Interviewer: What chemical problem does this site pose for a binder?

Designer: The target, a DUF2630 family protein from Actinomycetota, presents a helical surface where aromatic and aliphatic side chains lie among charged ones. A nanobody has to cover the greasy parts while giving nearby polar groups partners or access to water. All structures and rankings here come from computation, and no affinity is measured.

Interviewer: These are the starting sequences, each numbered sequentially rather than by an antibody scheme.

Target: MTVTQIHEEIEQTSERRTKLWNSLSHGYDPRVAAELKRLSDRLDQLWDEERTLKAALRFGDRDQIVARARVEERLERAA

Nanobody: EVQLVESGGGQVETGGSLRLSCQASGSFSSSDEVAWFRQRPGKEREFVATISSRGGAATYGSSVKGRFTISRDNAKSTVYLQMNSLKPEDTAVYYCYAFSNGYASWGQGTQVTVSS

How do they meet?

Designer: The target's W21 is surrounded by binder residues E33, A35, F37, F47, T50, Y97 and F99. The binder's CDR3 covers the target's L24 and Y28, while CDR2 reaches its R17, L43, D44 and D48. Each trial mutates the template, meaning the best design so far.

Interviewer: The first trial is F99W, in CDR3. What happens?

Designer: The ranking is essentially unchanged, so the template stays. F99 lies against the target's W21, L24, Y28, A33 and L36, whereas the larger tryptophan meets A34 and K37 in a shifted pose. Binder T50 loses its hydrogen bond to W21, but the framework finds new contacts with the target's L24 and S25, which may compensate.

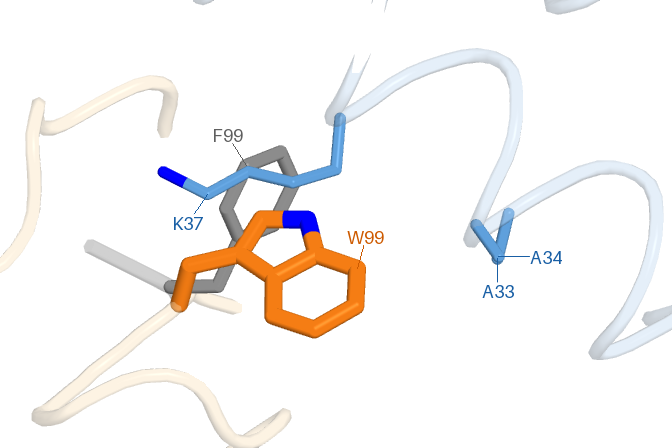
F99W near target A33, A34 and K37, with the old binder laid onto the new pose, the old side chain gray, the new one orange and target residues blue. Throughout, dashed lines are the polar contacts of just the one model drawn; a bond that most other predictions lack is treated as absent in the text.

Interviewer: What about T50F, in CDR2?

Designer: It ranks far lower and is dropped. T50 sits against the target's R17 and W21 and hydrogen-bonds to W21. With phenylalanine, no reliable pose emerges. The ring removes the hydroxyl and probably needs more room than this spot offers.

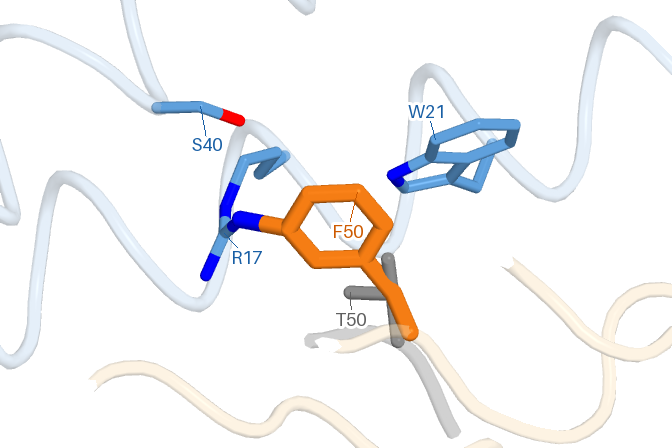
T50F with target R17, W21 and S40.

Interviewer: And S31R, in CDR1?

Designer: It is predicted to be tolerated, with no gain, so serine stays. Both side chains only graze the target's K37, suggesting that this position is peripheral enough to accept a long, charged residue.

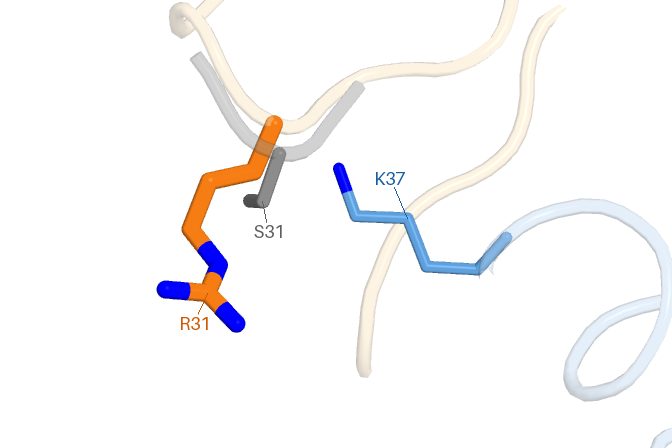
S31R beside target K37.

Interviewer: How do V34L, R54Q and Y97M fare together, one in each CDR?

Designer: Predicted binding is weaker, and none is kept. In the template, V34 brushes the target's W21, R54 forms salt bridges with D44 and D48, and Y97 rests on W21 and L24. The variant has no dependable pose. Losing the charge or the aromatic ring could matter, but this trial cannot separate the causes.

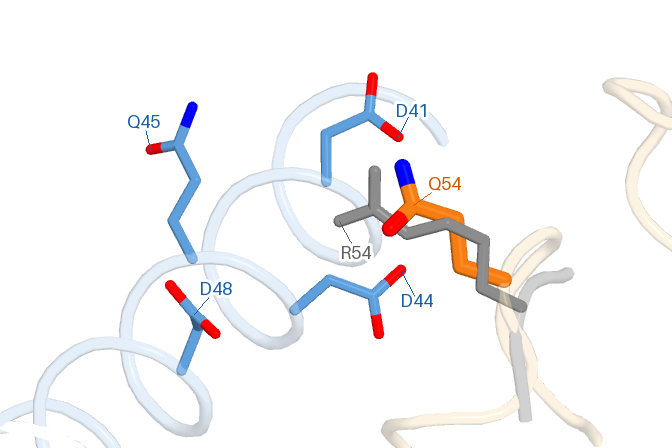
R54Q with target D41, D44, Q45 and D48.

Interviewer: Next come A35F in CDR1, with T50E and G56W in CDR2.

Designer: The calculation strongly disfavors the set, and the template stands. Binder A35 and T50 both touch the target's W21, while G56 lies at the fringe of D44 and W47. The variant's placement is uncertain. All three residues grow, so crowding is plausible, though no single mutation can be blamed.

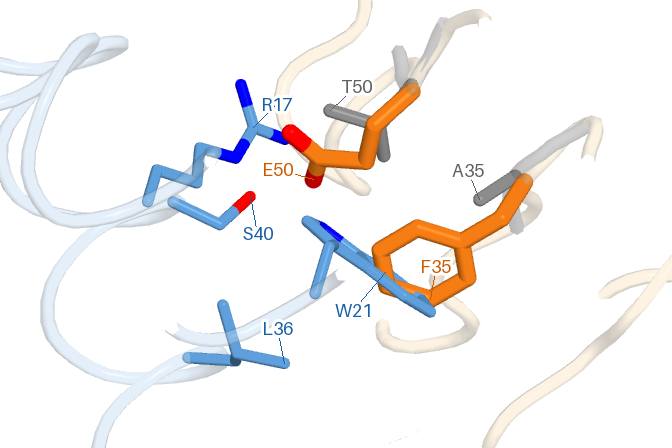
T50E and A35F with target R17, W21, L36 and S40, the variant laid onto the earlier design's pose.

Interviewer: What does T50S do?

Designer: It ranks about level, so threonine remains. Serine preserves the packing and hydrogen bond with the target's W21 and bonds to R17 as well, while binder A57 loses its backbone bond to R17. Taken with the larger replacements, this suggests that a small hydroxyl side chain suits position 50.

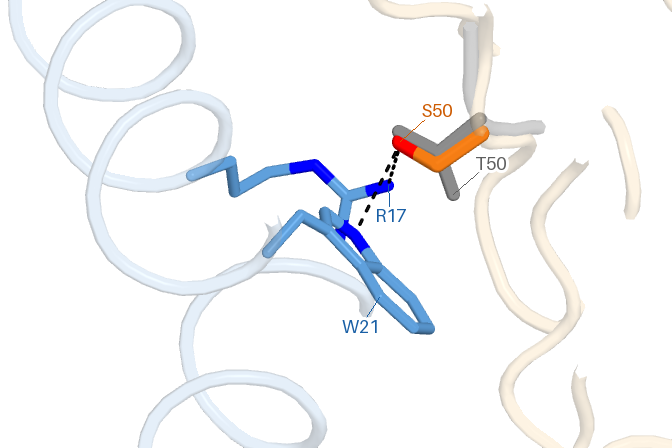
T50S with target R17 and W21.

Interviewer: And A57I, also in CDR2?

Designer: Predicted binding is stronger, and this becomes the template. Alanine touches the target's L43 and makes a backbone hydrogen bond to R17. Isoleucine retains both and extends to I10 and W47, probably burying more nonpolar surface. Nearby, binder S52 settles against the target's S40, and S53 gains hydrogen bonds to K37 and S40.

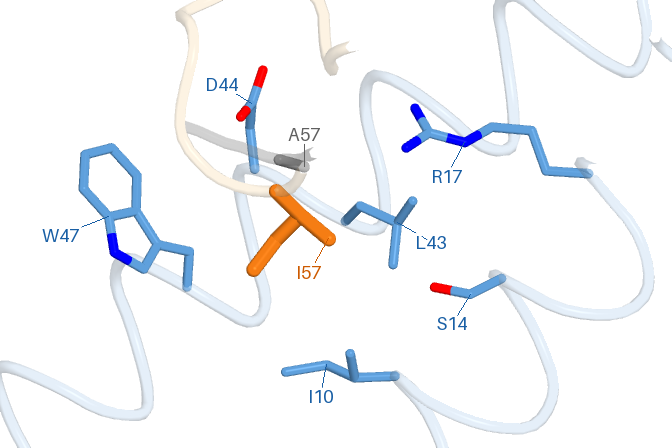
A57I with target I10, S14, R17, L43, D44 and W47.

Interviewer: How does Y97V, in CDR3, compare?

Designer: It ranks worse, so tyrosine stays. Y97 spans the target's W21 and L24, but the shorter valine reaches only W21. Binder E33 also loses a salt bridge with the target's K37. New contacts elsewhere, with L36 and Y28, apparently fail to make up for the losses.

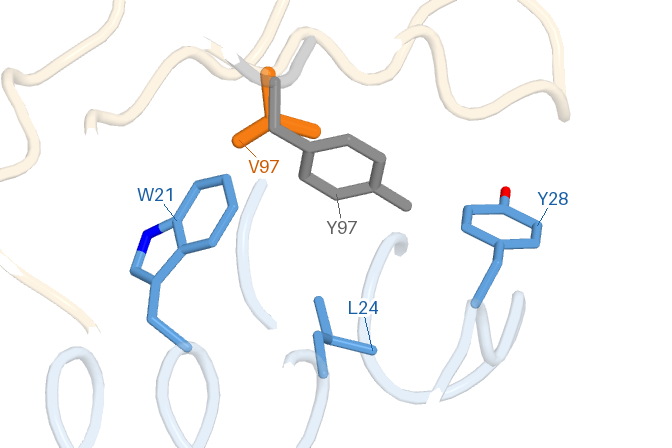
Y97V with target W21, L24 and Y28.

Interviewer: What follows from S52T, in CDR2?

Designer: The ranking hardly moves, and the mutation is not adopted. Threonine keeps serine's hydrogen bond to the target's D44 and its contact with S40, adding packing against L43 and D44. Around it, binder S53 trades its bonds to K37 and S40 for one to D44, and T50 replaces I57 in bonding to R17. The exchanges seem to cancel.

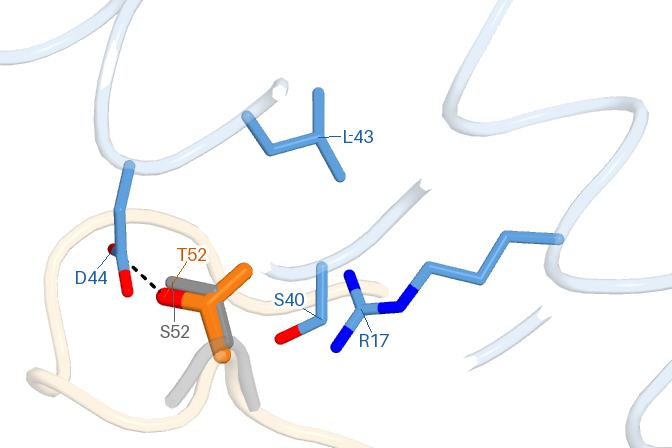
S52T with target R17, S40, L43 and D44.

Interviewer: Now take S31T, I57S and S100L together, across the three CDRs.

Designer: The combination is predicted to be very damaging and is discarded. In the template, S31 skims the target's K37, I57 covers I10, L43 and W47, and S100 has no persistent partner. The variant yields no trustworthy pose, so contacts cannot show which mutation is responsible.

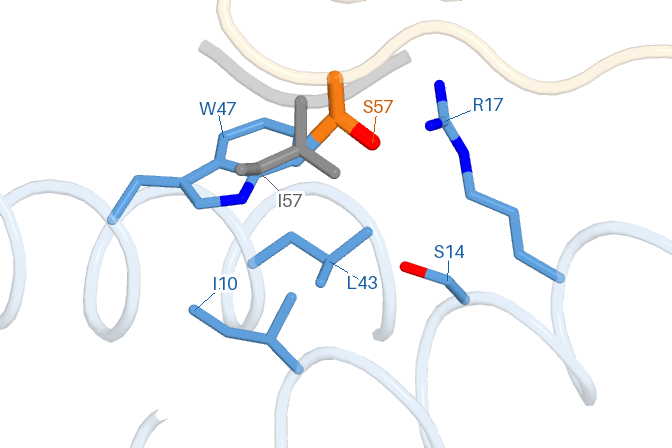
I57S with target I10, S14, R17, L43 and W47.

Interviewer: What about G55I, in CDR2?

Designer: Predicted binding is much weaker, so glycine stays. It scarcely meets the target's D44, whereas isoleucine presses against that residue. The binder's neighboring S53 and R54 lose hydrogen bonds involving D44, and S53 loses its bond to S40. A branched, greasy side chain is a poor partner for a carboxylate, and it may distort a turn that relies on glycine's flexibility.

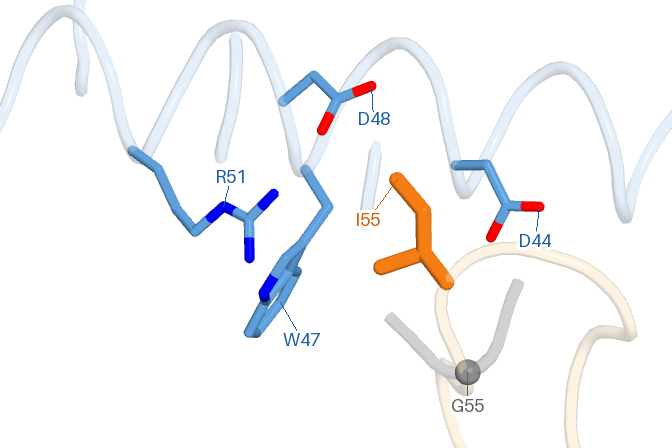
G55I with target D44, W47, D48 and R51.

Interviewer: And next door, R54H?

Designer: That ranks lower and is set aside. Arginine packs and hydrogen-bonds at the target's D44 while forming a salt bridge with D48. Histidine still engages D44, but the bridge disappears, probably because it is shorter and mostly uncharged.

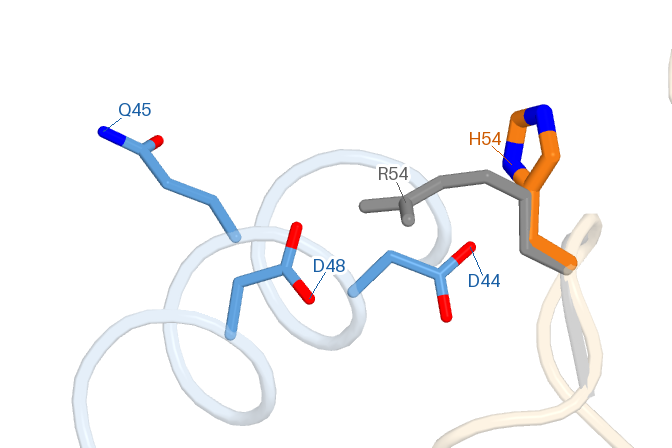
R54H with target D44, Q45 and D48.

Interviewer: What happens with N101G, in CDR3?

Designer: The calculation favors it, so it joins A57I in the template. Asparagine has no lasting target contact, while glycine makes a backbone hydrogen bond to the target's Y28. In the binder's framework, W106 gains packing on S25 and F47 loses it on N22. Glycine may let the loop adopt a shape that fits more closely.

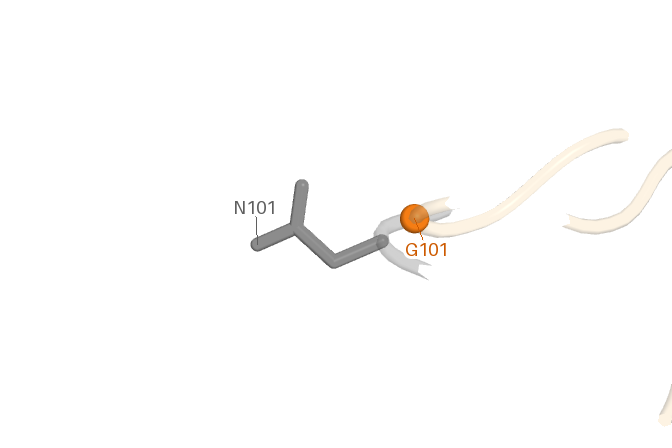
N101G, with no target residue close enough to be drawn.

Interviewer: How does R54K fare?

Designer: It is disfavored, and arginine remains. Lysine keeps the packing and its own backbone bond with the target's D44, but loses the bond to D44's backbone and the salt bridge with D48. Positive charge alone seems insufficient, and arginine's reach and broad hydrogen-bonding tip probably matter.

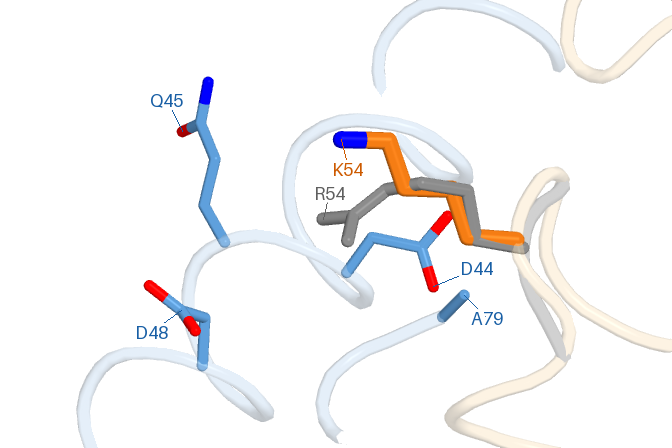
R54K with target D44, Q45, D48 and A79.

Interviewer: And S31T on its own?

Designer: There is no appreciable change in rank, so the template is unaltered. Threonine, like serine, makes only glancing contact with the target's K37, and binder S30 loses a backbone bond to that lysine. This again looks like a permissive edge position.

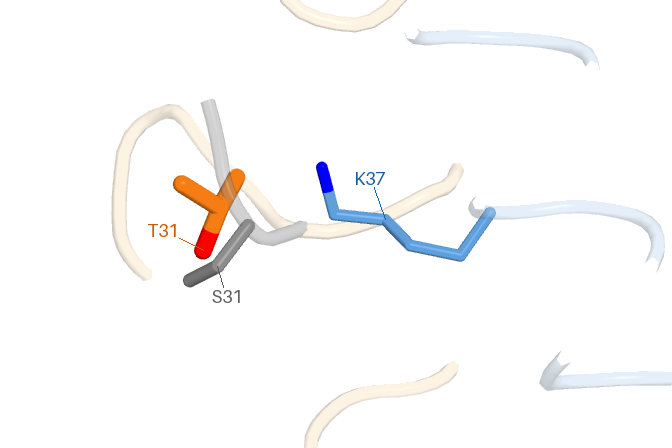
S31T beside target K37.

Interviewer: What about S31T and I57S combined with F99L?

Designer: This set is predicted to be advantageous and becomes the template. T31 now rests against the target's K37. S57 gives up isoleucine's contacts with I10 and W47, but keeps L43 and hydrogen-bonds to R17 and D44. L99 holds phenylalanine's contacts except L36. Binder G102 also gains a backbone bond to the target's Y28, and E33 no longer sits close to the like-charged D41.

No mutation can take sole credit. S31T is neutral alone, and with I57S it also belongs to the much lower-ranked set containing S100L, made before N101G. The surrounding sequence seems to matter.

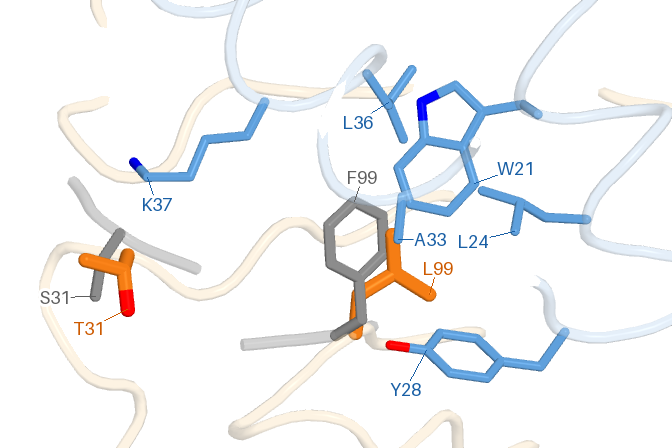
F99L and S31T with target W21, L24, Y28, A33, L36 and K37.

Interviewer: Which design ranks best overall?

Designer: That last one, carrying S31T, A57S, F99L and N101G relative to the start. It ranks far higher than the starting design, and its predicted interface is confident.

Final nanobody: EVQLVESGGGQVETGGSLRLSCQASGSFSSTDEVAWFRQRPGKEREFVATISSRGGSATYGSSVKGRFTISRDNAKSTVYLQMNSLKPEDTAVYYCYALSGGYASWGQGTQVTVSS

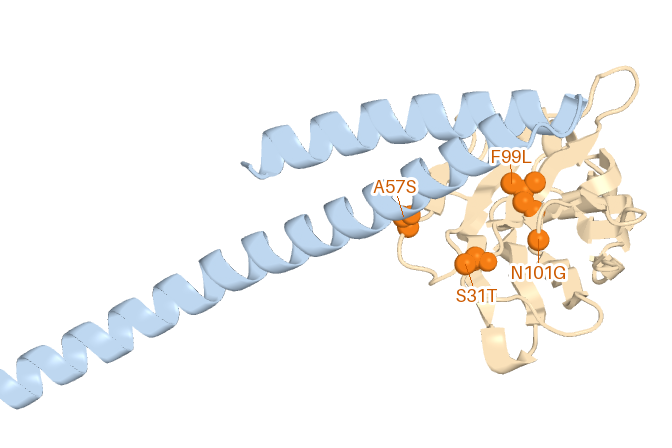
The whole final complex, with the target pale blue, the binder pale orange and side chains that differ from the start as orange spheres.

Interviewer: So what does this target want from a binder?

Designer: The predictions favor a snug cover over the target's W21, L24 and Y28. That comes from binder F37 and F47, a small A35, tyrosine at 97 and a hydrophobic residue such as leucine or phenylalanine at 99. Position 50 suits threonine or serine, hydrogen-bonding to W21, and glycine at 101 appears to help the CDR3 backbone reach Y28.

Toward the target's D44 and D48, they favor a small hydroxyl at binder position 52, glycine at 55 and arginine at 54, although arginine's salt bridge is not among the final model's main contacts. Position 57 can offer isoleucine to the nonpolar patch or, in the final combination, serine to R17 and D44. The calculation argues against bulk at 50 or 55, shortening Y97, and replacing R54 even with lysine.